# Substitutions in a minibinder designed against a *Phenylobacterium* histidine phosphatase family protein

The target was a histidine phosphatase family protein from *Phenylobacterium* sp.

Target sequence: MGQLLLIKHAPPEITPGEISHRWVLSAEGQARCGWLAEICRSRGVAHIFASPEPKTLETAALIAMALGLPFRPLDGLQENDRTGLGFVSASALEARIAAFFGTPDAMVVGRETANAVLARFQAAVDIAAQGATEGAVAVVTHGTAMSGFIAAHNSVDALEVWRDLTLPGVAVLDASTYRLLEPLIPHPDAQAPKT

Starting minibinder: MSLEEELEAIREMMKEMGVSEEKIEIFAEVFREVEDSGEDSERGKFILLIAKVVKKKADKNPDDSKKEIRKFLLQALVVFAMLGAFKEEEKK

Computed backbone of the complex, before any changes:
Amino acid sequence: MGQLLLIKHAPPEITPGEISHRWVLSAEGQARCGWLAEICRSRGVAHIFASPEPKTLETAALIAMALGLPFRPLDGLQENDRTGLGFVSASALEARIAAFFGTPDAMVVGRETANAVLARFQAAVDIAAQGATEGAVAVVTHGTAMSGFIAAHNSVDALEVWRDLTLPGVAVLDASTYRLLEPLIPHPDAQAPKT
Amino acid sequence: MSLEEELEAIREMMKEMGVSEEKIEIFAEVFREVEDSGEDSERGKFILLIAKVVKKKADKNPDDSKKEIRKFLLQALVVFAMLGAFKEEEKK
């Protein structure tokens, strides 16, 4: 009975004007990856996949380093394309995410519909889940993309999942059915950030 | 993919990340050593890569802080993982 862990990435360091820091998580983010690694170890994670975005690759690399396991970028695990969405307040972002999930065939946030994101995310997760033969699989990804996926396979509201995910946060799914096996696992020191 | 093609892909990826030419060549040397090691397992190569990157970076730049070595290691591990994904794409 294989498990699939969907992991929302750890917080990155935001240092304006320093290009050399774009690939390094904050000290807090690095510490939180230790917590992620312990969850992965306790669940017998044997394979690690990651969204090809910098923050998810760095989160995956830190987990991989702690476990002594390789990891693989996997196309399709990216966050919803928010091209054209400027700076918005937290409440404005949440309203747009609510519209995104509430009108899944409409292009209401950036350049992807919720159904388009779900389709590519589903295809990528199906590939990752094939690795759940002898151990659990970890997929390091993003809040909006994983929330839509979880809601597609469970009787839960996508926006509520999105609200409940911390940075980082973990969803534990059955690798064959994608059913949630337990409540979302929040980071103990995190407030549920909206991203 | 030949070793020289892999090394060229590594150089291109690291240049896009803003990694200096000196550091790129450190990793190129490590990658060759891992490929020449006789290690066949993906996990074994990953563990060997970590050990060799840390050692070679520290040897070539003994004044580097732990933070600087860790940053280089993360860049190297990301490039190694992305190279593996590129190779898998070509095999389909």

All structures and effects on binding described here were computed predictions, and none was measured.

## 1. F46W and R70I

In the starting binder, Phe46 of helix 3 lay against the target's Ala64, Gly68, Leu69 and Pro70, while Arg70 of helix 4 grazed its Gln30, Leu62 and Met65. Binding was evaluated for F46W with R70I, which together were predicted to hurt it severely. The mutant could not be placed reliably on the target. Tryptophan may have been too large for the surface that phenylalanine covered, although R70I could also have been responsible.

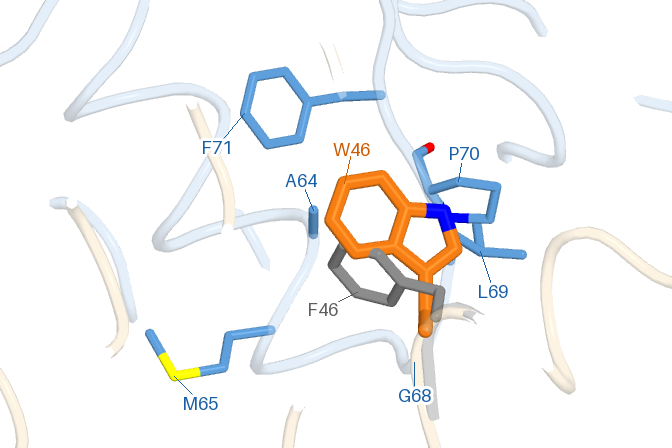
F46W (old side chain gray, new orange) is overlaid on the earlier pose beside target residues Ala64, Met65 and Gly68 to Phe71 (blue). In every panel, a dashed line is a polar contact in that particular model; the text follows the consensus of the predictions, so the two can differ.

## 2. I47N

The binder's Ile47, in helix 3, made only marginal contact with the target's Gly68. The I47N mutant, set against the starting design, was a stronger predicted binder and became the working design. Asn47 rested against Gly68 and formed a hydrogen bond to its backbone. A loop glycine leaves its main chain accessible, which probably suited a small amide better than a hydrocarbon side chain.

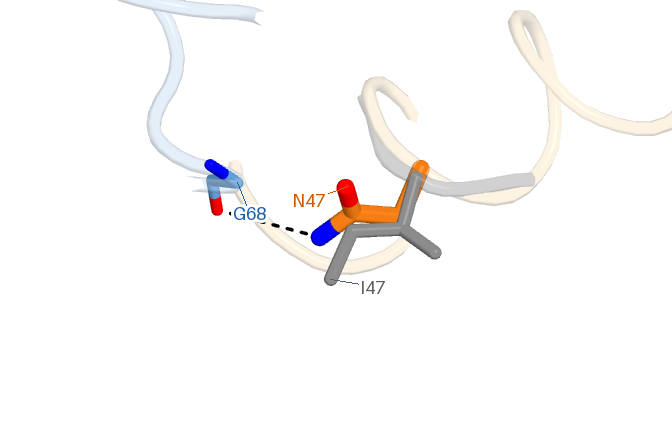
I47N is shown with the target's Gly68.

## 3. R70Y and A81L

Both positions lay in binder helix 4, where Arg70 brushed the target's Gln30, Leu62 and Met65, and Ala81 sat against its Phe71 and Pro73. Under R70Y and A81L, the modelled interface became far weaker, and no dependable pose emerged. Leucine may have crowded the close approach to the target loop that alanine allowed, but its effect could not be separated from that of the tyrosine.

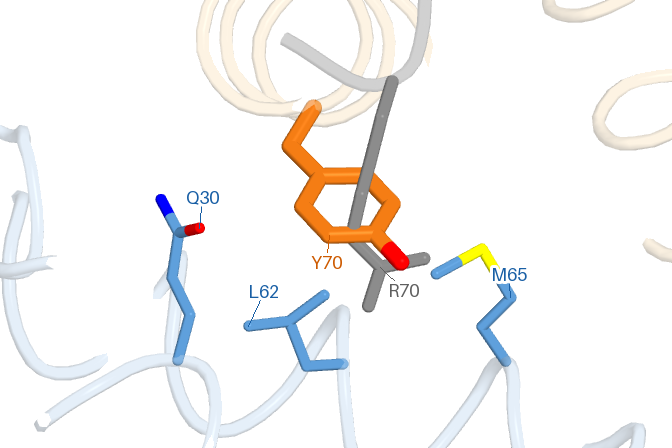
R70Y is shown with the target's Gln30, Leu62 and Met65.

## 4. E42L and A85G

The binder's Glu42, in helix 3, contacted the target's Pro70, and Ala85, in helix 4, contacted its Pro73. These two substitutions were predicted to help binding, and both entered the working design.

Leu42 spread across the target's Gly68, Leu69 and Pro70, whereas Gly85 only skimmed Pro70 and Phe71. The pose shifted, and binder Phe46 gained contact with the target's Met65. Binder Arg43 left Leu69 and Pro70 and traded its hydrogen bond to the Gly68 backbone for bonds to the backbones of Ala66 and Leu67. Leucine plausibly suited this nonpolar loop better than glutamate, though the loss of the methyl group at position 85 may also have allowed the binder to settle differently.

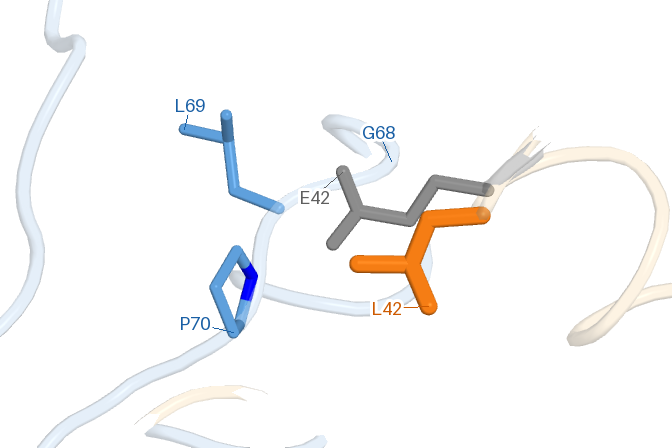
E42L is shown with the target's Gly68, Leu69 and Pro70, with the old binder overlaid on the new pose.

## 5. K67H and V78W

In binder helix 4, Lys67 lightly touched the target's Glu13, and Val78 nestled against its Leu57, Glu58 and Ala61. Compared with the working design, the K67H/V78W mutant was a much weaker predicted binder, with no credible placement on the target. Valine already met the target helix closely, so an indole ring probably lacked room, although a cost from K67H was not excluded.

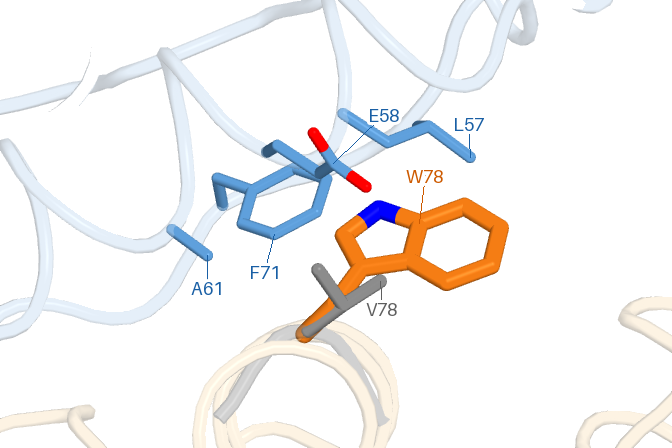
V78W is overlaid on the earlier pose beside the target's Leu57, Glu58, Ala61 and Phe71.

## 6. R43L and F46Y

The binder's Arg43 hydrogen-bonded to the backbones of the target's Ala66 and Leu67 and leaned on Gly68, while its Phe46 covered Ala64, Met65 and Gly68. With R43L and F46Y, the computed interface weakened greatly.

In a shifted pose, Leu43 met the target's Pro70, and Tyr46 lay along Leu69, Pro70 and Phe71, hydrogen-bonding to the Leu69 backbone. Helix 4 gained some contacts, but binder Leu42 lost Gly68 and Leu69, and binder Ile50 lost Met65. A leucine side chain cannot donate hydrogen bonds, and the tyrosine hydroxyl needs a polar partner, so either might have drawn helix 3 out of position.

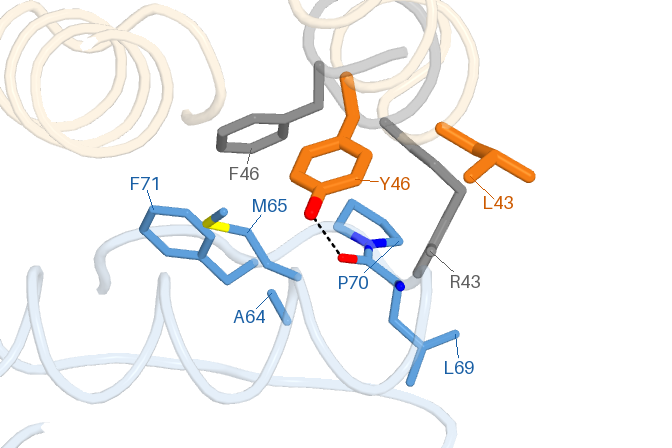
R43L and F46Y are shown with the target's Ala64, Met65 and Leu69 to Phe71, with the old binder overlaid on the new pose.

## 7. A51G

Ala51, in binder helix 3, had no persistent contact with the target. Binding was evaluated for A51G, which was predicted to impair it heavily and left the pose uncertain. Interface contacts did not explain this result. Glycine favors helices less than alanine does, so the substitution may have loosened the helix carrying Leu42, Arg43 and Phe46.

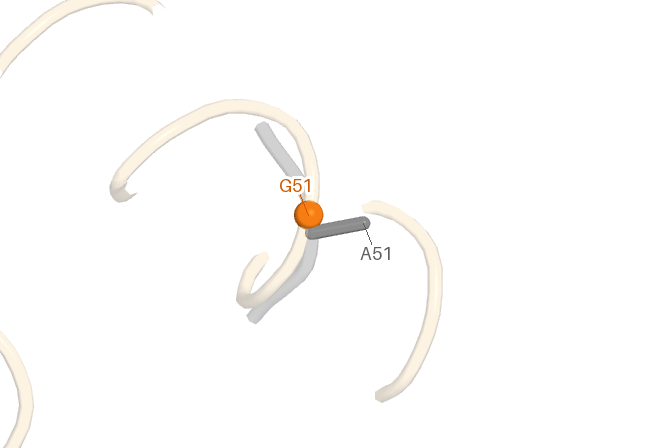
A51G is overlaid on the earlier pose, with no target residue near enough to be drawn.

## 8. L42R and E89F

The binder's Leu42 covered the target's Gly68, Leu69 and Pro70, and Glu89, in helix 4, formed a salt bridge with its Arg72. The L42R/E89F mutant was expected to bind far more weakly than the working design. Arg42 kept Gly68 and Leu69 but lost Pro70, while Phe89 lay against the target's Phe49 and Arg72. The added aromatic contact apparently did not compensate for losing the salt bridge, placing a charge on the nonpolar loop, or both.

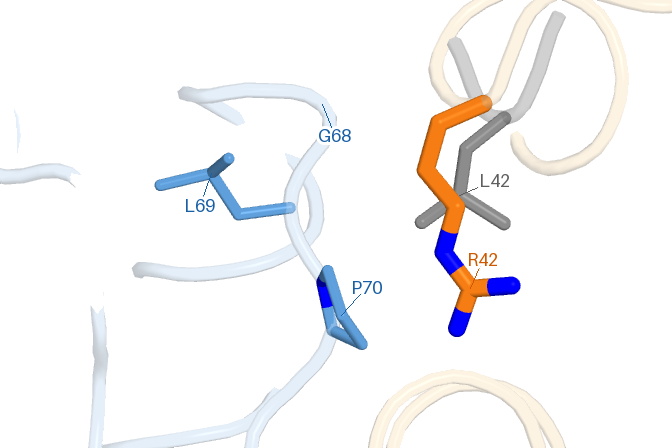
L42R is shown with the target's Gly68, Leu69 and Pro70.

## 9. L42W and A81F

Binder Leu42 rested on the target loop from Gly68 to Pro70, and binder Ala81 sat against the target's Phe71, the two sharing a main-chain hydrogen bond. Under L42W and A81F, the predicted interface became much weaker, and the binder found no well-defined position. Either ring could have been obstructive, particularly at position 81, where the two backbones had to approach closely.

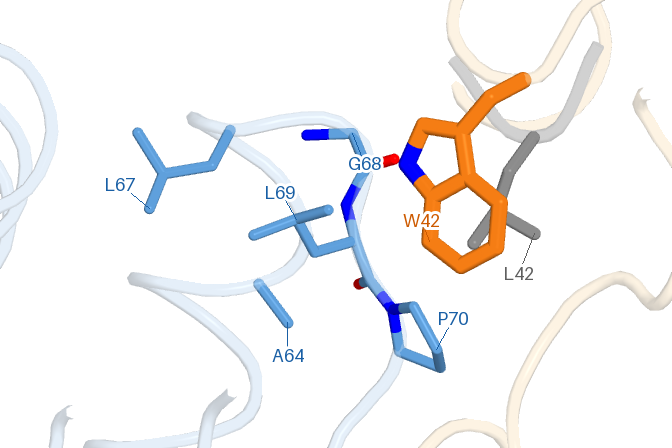
L42W is overlaid on the earlier pose beside the target's Ala64 and Leu67 to Pro70.

## 10. L42I and L77Y

Leu42 again supplied the binder's contact with target residues Gly68 to Pro70, while Leu77, in helix 4, pressed on the target's Met65. In the model, L42I with L77Y hurt binding badly and yielded no trustworthy pose. Tyrosine may have been too long and polar for the space beside Met65, and isoleucine's branching near the backbone may have altered the fit to the loop.

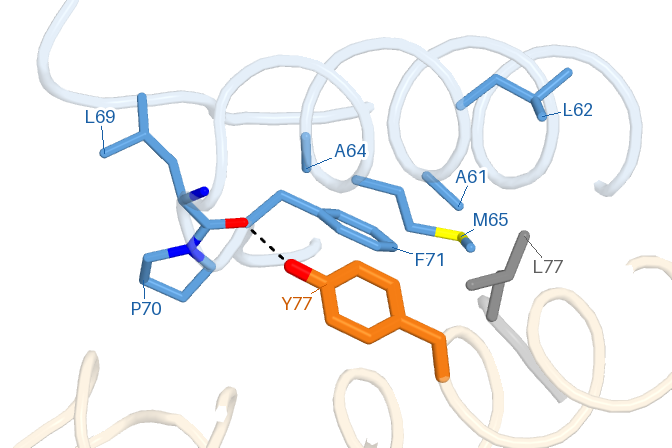
L77Y is shown with the target's Ala61, Leu62, Ala64, Met65 and Leu69 to Phe71.

## 11. V78L and E88L

Within binder helix 4, Val78 fitted against the target's Leu57, Glu58 and Ala61, and Glu88 just reached its Pro70. Relative to the working design, the V78L/E88L mutant was a far poorer predicted binder and could not be docked with confidence. Together with the mutant containing V78W, this suggested little spare room at position 78, although neither tested that position alone.

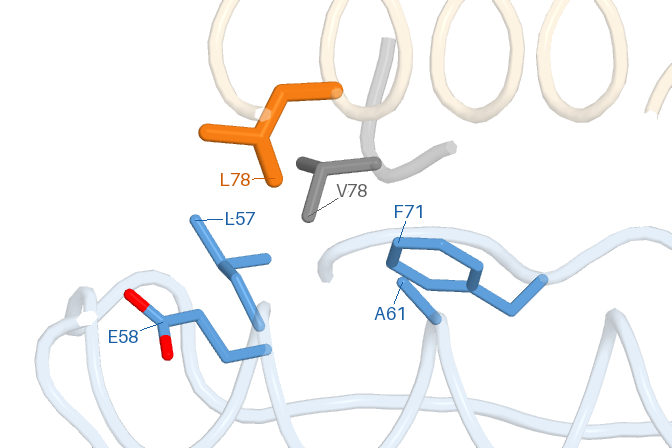
V78L is shown with the target's Leu57, Glu58, Ala61 and Phe71.

## 12. F46I and L77I

The binder's Phe46 and Leu77 both contacted the target's Met65, and Phe46 also reached Ala64 and Gly68. Under F46I and L77I, the modelled interface weakened sharply. Both isoleucines retained Met65, but position 46 lost its other two partners, and binder Ile50 lost contact with the methionine. Since both side chains remained hydrophobic, the packing here seemed to depend on shape as well.

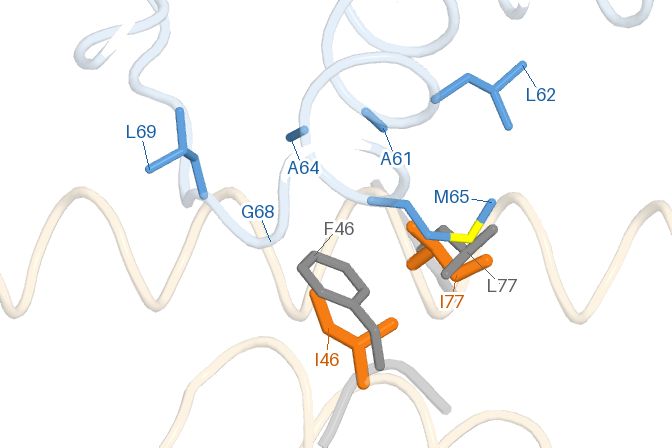
F46I and L77I are shown with the target's Ala61, Leu62, Ala64, Met65, Gly68 and Leu69.

## 13. L42A and E89R

Binder Leu42 spanned the target's Gly68 to Pro70, and binder Glu89 was paired with its Arg72. Binding was evaluated for L42A with E89R, which were predicted to reduce it greatly. The pose moved, leaving Ala42 in faint contact with the target's Met65 and Arg89 without a lasting partner. Binder Arg43 lost both hydrogen bonds to the target backbone, and Ile50 lost Met65. Alanine was probably too short to cover the loop, and Arg89 may have been repelled by Arg72.

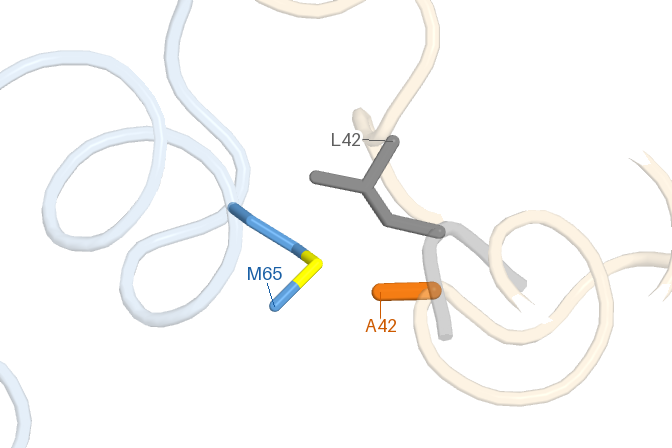
L42A is shown with the target's Met65, with the old binder overlaid on the new pose.

## 14. R70N and G84A

In binder helix 4, Arg70 no longer made consistent contact with the target, and Gly84 grazed the target's Pro70. The R70N/G84A mutant, set against the working design, was a stronger predicted binder, and both substitutions were carried forward. Asn70 formed a hydrogen bond with the target's Gln30, while Ala84 still only grazed Pro70. The gain could have come from the paired amides, from alanine stabilizing the helix, or from both.

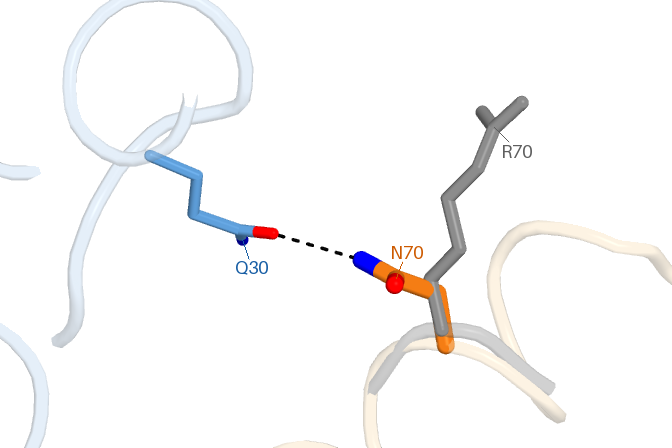
R70N is shown with the target's Gln30.

## 15. N70K

The binder's Asn70 was hydrogen-bonded to the target's Gln30. Under N70K, the predicted interface became neither stronger nor weaker, and the working design kept asparagine. Lys70 had no stable target contact, and binder Arg43 no longer lay close to the target's like-charged Arg41. Either the hydrogen bond contributed little, or reduced repulsion offset its loss.

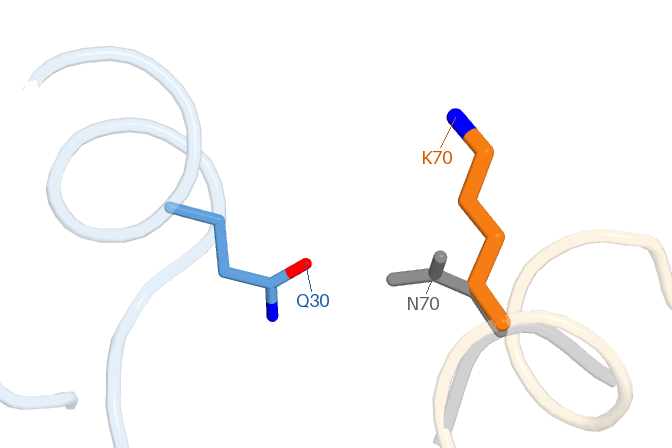
N70K is shown with the target's Gln30.

## 16. L74I and A81N

Leu74, in binder helix 4, lay against the target's Gln30, Glu58 and Leu62, while binder Ala81 contacted the target's Phe71 and shared a main-chain hydrogen bond with it. L74I and A81N were together predicted to hurt binding, and the working design was retained.

Ile74 lost Gln30, while Asn81 stayed against Phe71 and hydrogen-bonded to its backbone. As the pose shifted, binder Arg43 moved toward the target's Gly68, Leu69 and Pro70, and binder Leu42 lost Gly68 and Leu69. Isoleucine's shorter reach or asparagine's added bulk may have displaced the binder.

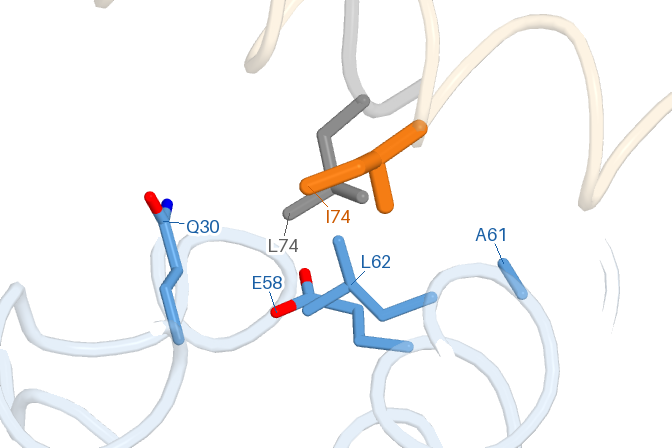
L74I is shown with the target's Gln30, Glu58, Ala61 and Leu62.

## The final design and the target's requirements

The best design overall came from mutant 14 and carried E42L, I47N, R70N, G84A and A85G. It was predicted to bind far better than the starting design, with a confidently modelled interface.

Final sequence: MSLEEELEAIREMMKEMGVSEEKIEIFAEVFREVEDSGEDSLRGKFNLLIAKVVKKKADKNPDDSKKEINKFLLQALVVFAMLAGFKEEEKK

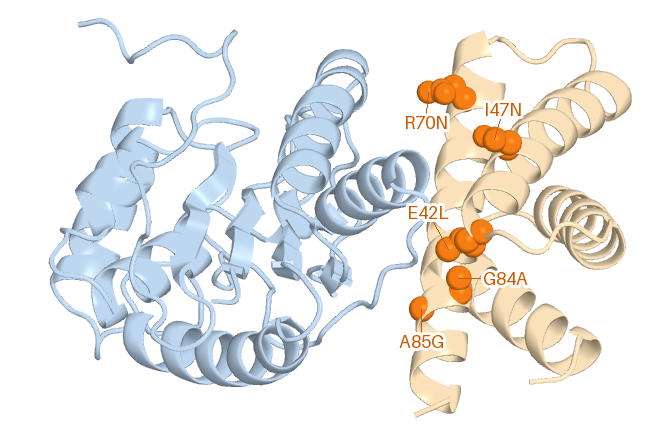
The final complex is shown with the target in pale blue, the binder in pale orange and the side chains that differ from the start as orange spheres.

The predictions favored closely fitted nonpolar side chains on binder helices 3 and 4. Leu42 covered the target loop from Gly68 to Pro70, while the Phe46 ring and the aliphatic Ile50 and Leu77 gathered around the target's Met65. Leu74 and the compact Val78 met the target helix between Leu57 and Leu62. A small Ala81 accompanied the main-chain hydrogen bond to the target's Phe71, and binder Met82 and Phe86 covered its Pro73.

Around this core, the predictions favored Arg43 as a donor to the backbones of the target's Ala66 and Leu67, and an acidic Glu89 opposite its Arg72. Asparagine at binder position 47 helped when introduced, although it was not among the final contacts, and position 70 accepted asparagine or lysine about equally.

The models disfavored glycine at binder position 51, along with mutants that enlarged positions 77, 78 or 81, replaced Leu42 or Phe46, or removed the charge pair at position 89. Apart from A51G, these losses all arose from paired substitutions, so the case against any single replacement remained an inference.